# Substitutions in a nanobody against a DUF3572 protein

The target was a DUF3572 domain-containing protein from Hyphomicrobiales. The site combined a largely nonpolar helical surface with neighboring loops.

Target sequence: MNSSEETAIAILGWLANEPELLGRFLALTGTDPSSLRHAAADPGFLAGVVDFLMGHEPTLLAFCAATGTRPEDVVRAHAVLSGPDNPGDF

Starting nanobody: EVQLVESGGGVVQPGGSLRLSCAASGFIFRIGPAYWYRQAAGIERELIASIVTEEVIDYVDSVKGRFTISRDNSENTMYLQMNSLRAEDTGLYYCTAVLRLDSGGVVRYRLYWGQGTLVTVSS

Co-folded model of the target and the binder:
């Protein structure tokens, strides 16, 4: 698949070794139980995984340090998975 | 050097069973989130089963109750037990997994895809 989806799947792989973080993600997203079974193929779920990391700077930095991923690559994955948007407030 | 290799596909009659294996070859630390996909002729590849942790397992409705995903990190292998097979289960079955690779003191998580194993359900 595309590199943004692969980034999101890698974040999920990392979270799977973090039971408390994974549990918090699942609880915080309010994910409809019926939609969890499409996680790897669901752009909304993948965007939510990236969004969770971006909202928790220590967690984002821990993921990037552990995997050699640049924070910029995570920001780009978020933009692609959530669709093009303005950069936000300046 | 690191690969996922499926096996266990074959020809089976409706109502039969097959067990697919997906073995990680090469040096890995563990199998993380793992998935089975299938692709029937003329159809897009479909996610059918997932195991993120031993407590986070999911299936699509069409296979729920008939298929069971599992993994065994002592053997670096994951499995799909398929029971009560139907003609519509015919297709190419792919495993994919996020493998943890510890190399040079760096933890890496990488997504791998298998080549696929063919399952044919016909009378």
């Amino acid at each position: 698949m595309n590199s943004s989806e692969e980034t999101a799947i890698a974040i999920l792989g990392w979270l799977a070794n973090e039971p408390e973080l994974l549990g918090r993600f699942l609880a915080l997203t309010g994910t409809d139980p019926s939609s969890l079974r499409h996680a790897a193929a669901d752009p909304g779920f993948l965007a939510g995984v990236v969004d969770f990391l971006m909202g928790h700077e220590p967690t984002l930095l821990a993921f990037c340090a552990a995997t050699g991923t640049r924070p910029e690559d995570v920001v780009r994955a978020h933009a692609v998975l959530s669709g093009p948007d303005n950069p936000g407030d300046f | 050097e690191v690969q996922l290799v499926e096996s266990g596909g074959g020809v089976v009659q409706p109502g039969g069973s097959l067990r697919l294996s997906c073995a990680a070859s090469g040096f890995i630390f563990r199998i993380g989130p793992a998935y089975w996909y299938r692709q029937a002729a003329g159809i897009e590849r479909e996610l059918i089963a997932s195991i993120v942790t031993e407590e986070v397992i999911d299936y699509v409705d069409s296979v729920k109750g008939r298929f069971t995903i599992s993994r065994d990190n002592s053997e670096n292998t994951m499995y799909l037990q398929m029971n009560s097979l139907r003609a519509e289960d015919t297709g190419l079955y792919y495993c994919t997994a996020v493998l943890r690779l510890d190399s040079g003191g760096v933890v890496r998580y990488r997504l791998y895809w298998g080549q696929g194993t063919l399952v044919t359900v016909s009378s």

All structures and outcomes here were predicted by a model, and none was measured in the laboratory. Numbering is sequential along each chain and follows no antibody scheme. Each candidate was made from, and compared with, the working design, meaning the best sequence up to that point.

## V to K at position 56

In CDR2, binder V56 grazed target L22. With lysine there, the candidate scored far below the starting design. No reliable pose emerged, perhaps because a charge was poorly suited to this leucine-rich surface.

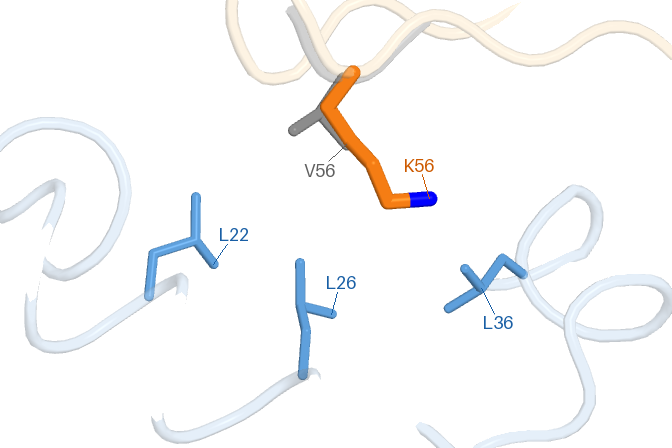
V to K at position 56, overlaid on the earlier pose, with the old side chain gray, the new one orange and target L22, L26 and L36 blue. Dashes in these pictures mark polar contacts in a single prediction; the discussion ignores those that don't recur across predictions.

## T to L at position 53 and Y to D at position 59

Also in CDR2, T53 lightly touched target A16 and L22, while Y59 brushed target R37. The pair of substitutions was computed to be highly unfavorable. The model could not place the binder confidently, and neither change could be blamed alone.

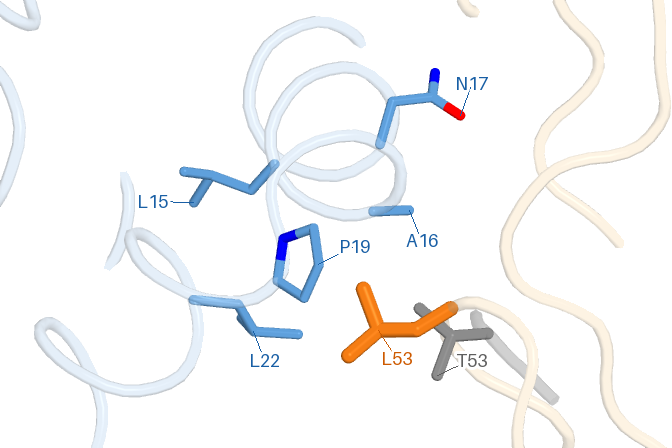
T to L at position 53, near target A16 and L22.

## P to A at position 33

Binder P33, in CDR1, rested against target G13 and A16. Alanine left the candidate far less likely to bind, by the model. Its pose was uncertain, suggesting that proline's ring helped shape the loop or fit the flat helix surface.

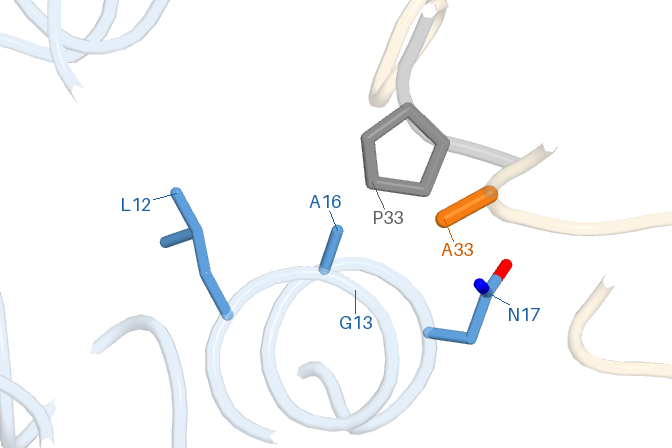
P to A at position 33, near target G13 and A16.

## Y to H at position 59

Binder Y59, with its marginal contact to target R37, was next changed alone. The candidate scored above the working design and replaced it. H59 made no consistent target contact, although binder P33 gained packing against target L12. The benefit may have been indirect, since histidine's own contacts did not explain it.

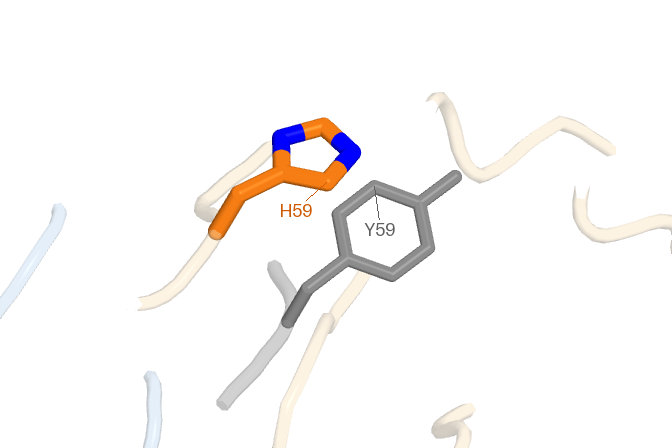
Y to H at position 59, with no target residue close enough to draw.

## D to V at position 58

D58 in CDR2 lay against the target's P33 and formed a salt bridge with its R37. The valine candidate underperformed badly in silico. It had no dependable pose, plausibly because valine could not pair with arginine's charge.

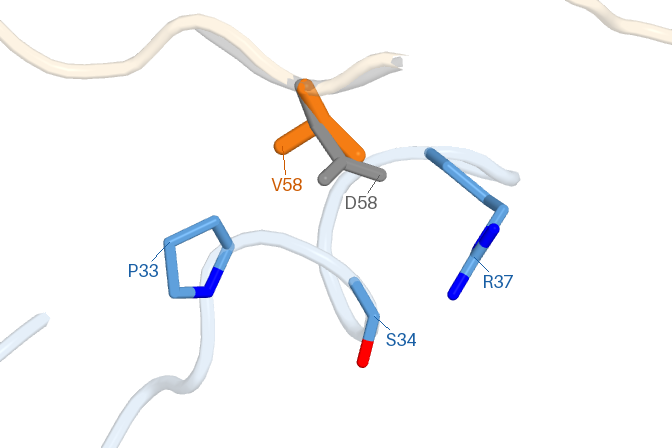
D to V at position 58, overlaid on the earlier pose near target P33 and R37.

## L to I at position 111

In CDR3, L111 packed against target M1 and I9. Isoleucine scored far below leucine, and the binder's placement became uncertain. The two are equal in size, but isoleucine branches nearer the backbone, which may have spoiled the fit.

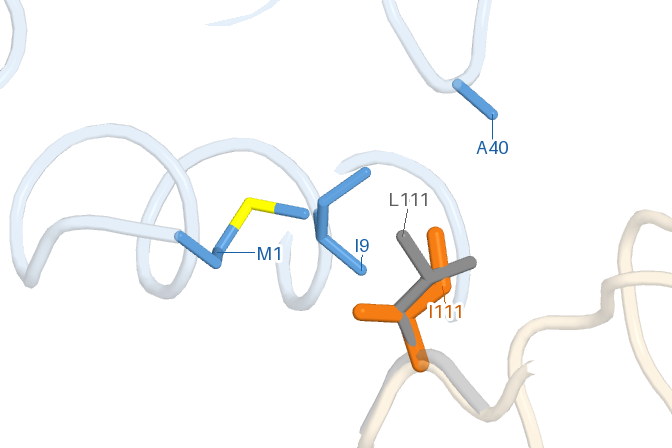
L to I at position 111, overlaid on the earlier pose near target M1, I9 and A40.

## V to L at position 52

V52 in CDR2 sat against target L22. Leucine was computed to be favorable and was carried forward. L52 only grazed target A16, but binder R30 gained a hydrogen bond to target N17, so a shift in the loops may have mattered more than local packing.

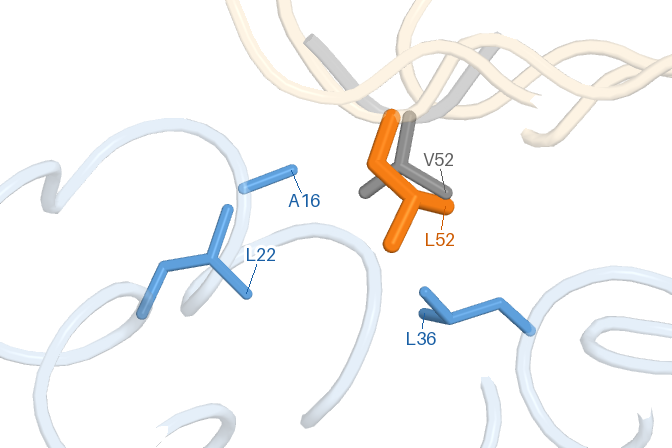
V to L at position 52, near target A16, L22 and L36.

## P to N at position 33 and Y to I at position 109

Binder P33 now met target L12 and A16, while Y109 in CDR3 covered target A10, G13 and W14. By the model, changing both made binding far less likely. No clear pose remained, and either substitution could have disrupted packing along the helix.

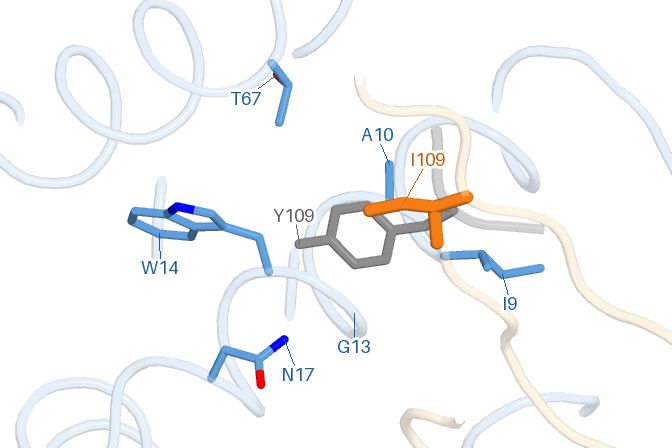
Y to I at position 109, overlaid on the earlier pose near target A10, G13 and W14.

## Y to V at position 35

Y35 in CDR1 leaned on target loop residues A39 and A40. This candidate fell far below the working design in score and lacked a reliable pose. Valine was probably too short to reach the alanines as the aromatic ring had.

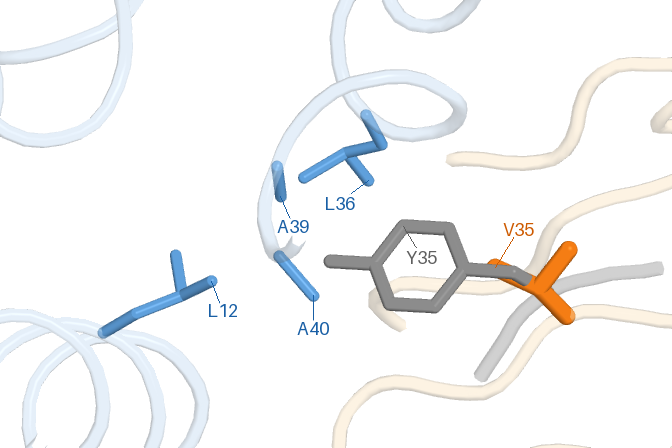
Y to V at position 35, near target A39 and A40.

## V to T at position 56 and L to N at position 111

Binder V56 contacted target L26, and binder L111 contacted target M1, I9 and A40. Together the substitutions were computed to be strongly unfavorable. No convincing complex emerged, possibly because polar groups entered nonpolar contacts, though the two effects were not separated.

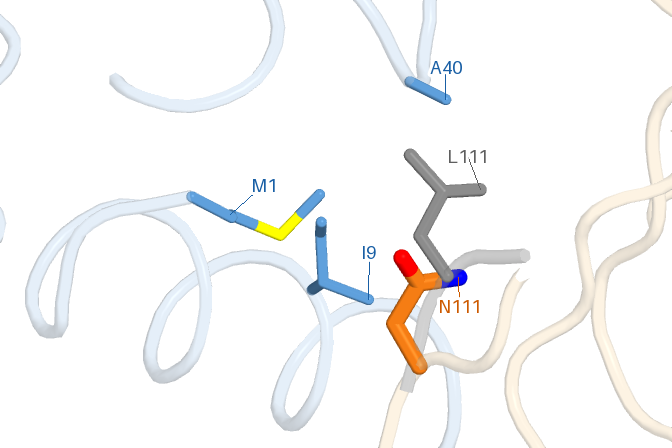
L to N at position 111, near target M1, I9 and A40.

## T to F at position 53

Binder T53 now packed against target A16. In silico, phenylalanine underperformed by a wide margin. The pose was unresolved, and the ring may have been too bulky so near the helix.

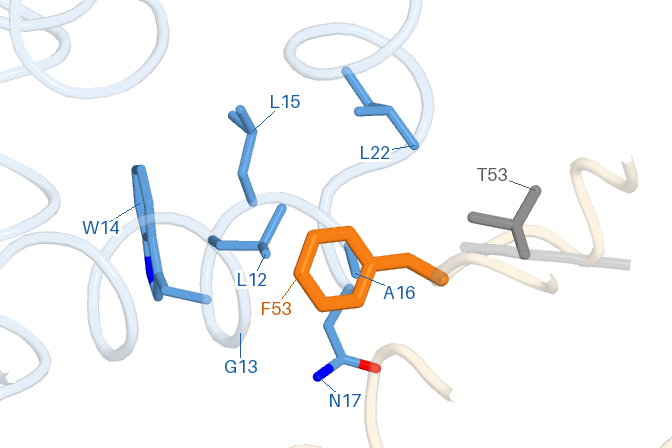
T to F at position 53, overlaid on the earlier pose near target A16 and L22.

## Y to L at position 109

Binder Y109 still lay across target A10, G13 and W14. Leucine scored far below it, with no trustworthy pose. Glycine leaves a shallow patch on a helix, which a flat ring probably covered better than a branched side chain.

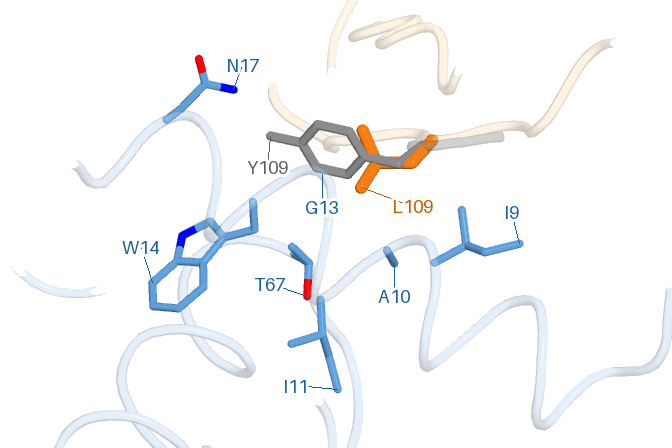
Y to L at position 109, overlaid on the earlier pose near target A10, G13 and W14.

## L to W at position 52

Binder L52 made only glancing contact with target A16. Tryptophan was computed to be very unfavorable. W52 reached target L12, L22, L36 and F45, and binder V56 gained target L36, but binder P33 lost target L12. The large ring may have displaced its neighbors, though the contacts alone did not explain so large a drop.

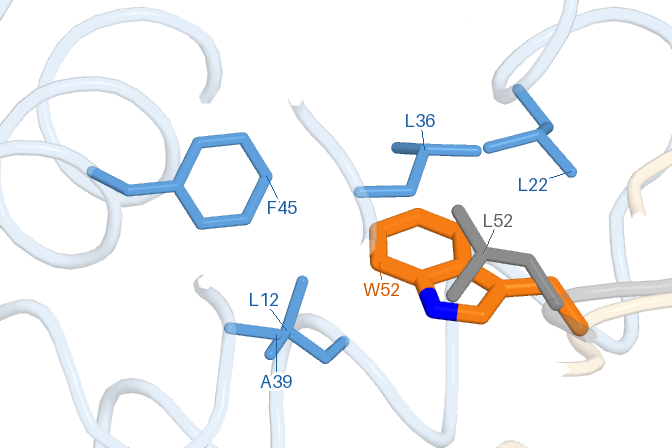
L to W at position 52, near target L12, L22, L36 and F45.

## D to T at position 58

Binder D58 retained its salt bridge with target R37. The model rated the threonine candidate far less likely to bind and could not settle on a pose. Like valine, threonine is uncharged and branches near the backbone, so either charge or shape could have been responsible.

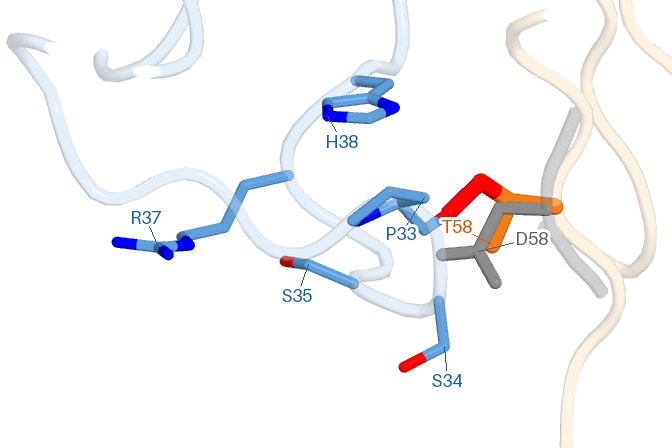
D to T at position 58, near target P33 and R37.

## P to A at position 33 and S to Y at position 50

Binder P33 rested on target L12 and A16, while S50 in CDR2 skimmed target L36. The candidate greatly underperformed in silico and could not be placed reliably. Alanine had already been costly alone, so losing proline may have sufficed, leaving tyrosine's effect unknown.

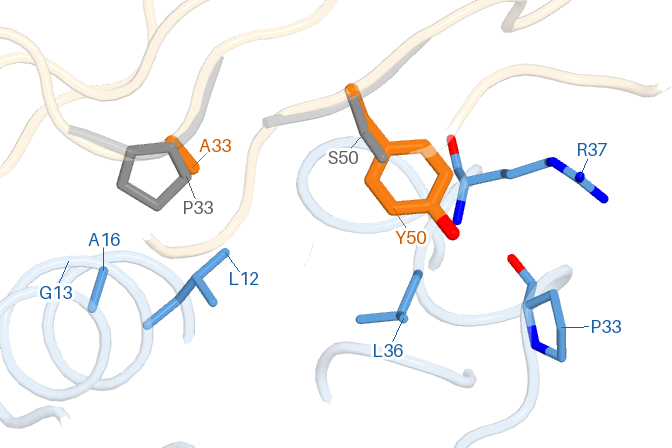
P to A at position 33 and S to Y at position 50, overlaid on the earlier pose near target L12, A16 and L36.

## P to F at position 33

The same binder proline, against target L12 and A16, was exchanged for an aromatic residue. The result scored far below the working design and had no well-defined pose. With both small and large replacements disfavored, proline's rigidity seemed a likely factor.

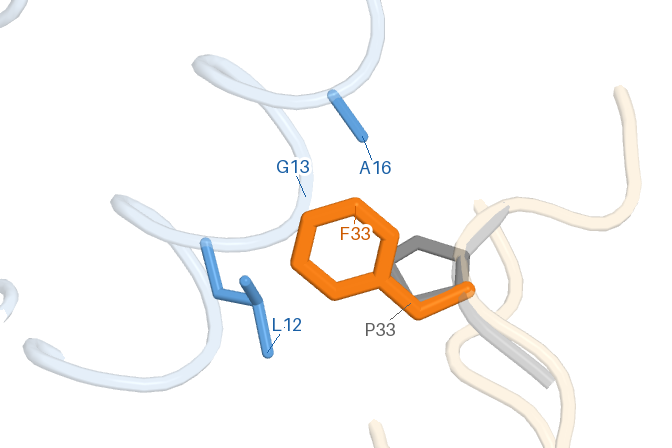
P to F at position 33, overlaid on the earlier pose near target L12, G13 and A16.

## V to I at position 98 and R to D at position 100

In CDR3, V98 packed against target I9, whereas R100 had no lasting target contact. This candidate outperformed the working design in silico, and both substitutions were kept. I98 reached target I9, L12 and G13, and D100 formed a hydrogen bond to target N17, while binder P33 lost target L12. Broader packing, the new polar contact or both may have helped, as neither substitution was tried alone.

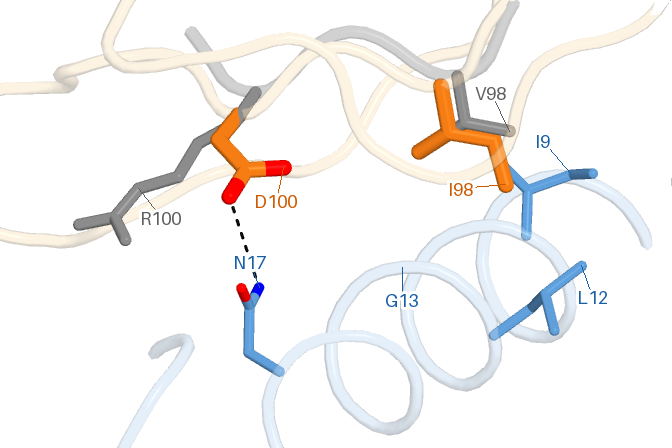
V to I at position 98 and R to D at position 100, near target I9, L12, G13 and N17.

## What the predictions favored

The last candidate was the best overall. It carried L52, H59, I98 and D100 and scored far above the start, with a confidently predicted interface.

Final nanobody: EVQLVESGGGVVQPGGSLRLSCAASGFIFRIGPAYWYRQAAGIERELIASILTEEVIDHVDSVKGRFTISRDNSENTMYLQMNSLRAEDTGLYYCTAILDLDSGGVVRYRLYWGQGTLVTVSS

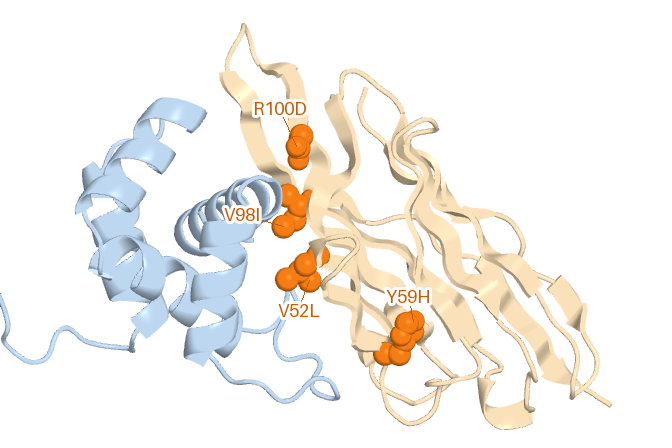
The final complex, with the target pale blue, the binder pale orange and side chains that differ from the start as orange spheres.

Along the target helix from I9 to N17, the predictions favored closely fitted binder side chains: proline at 33, tyrosine at 109, leucine at 111 and, as a pair, isoleucine at 98 with aspartate at 100.

Against the target loop, they favored tyrosine at binder position 35, which finally packed against target A39 and A40 and hydrogen-bonded to the A40 backbone. Aspartate was preferred at 58, although in the final complex it met target P33 and L36 without the earlier salt bridge. Binder V56 covered target L26, and framework L47 and V60, never varied, lay against target L36. Leucine at 52 and histidine at 59 were favored despite little direct contact.

The predictions argued against replacing binder P33 or D58, shrinking either interface tyrosine, swapping L111 even for isoleucine, putting lysine at 56, or adding large rings at 52 or 53, even where a ring brought more contacts.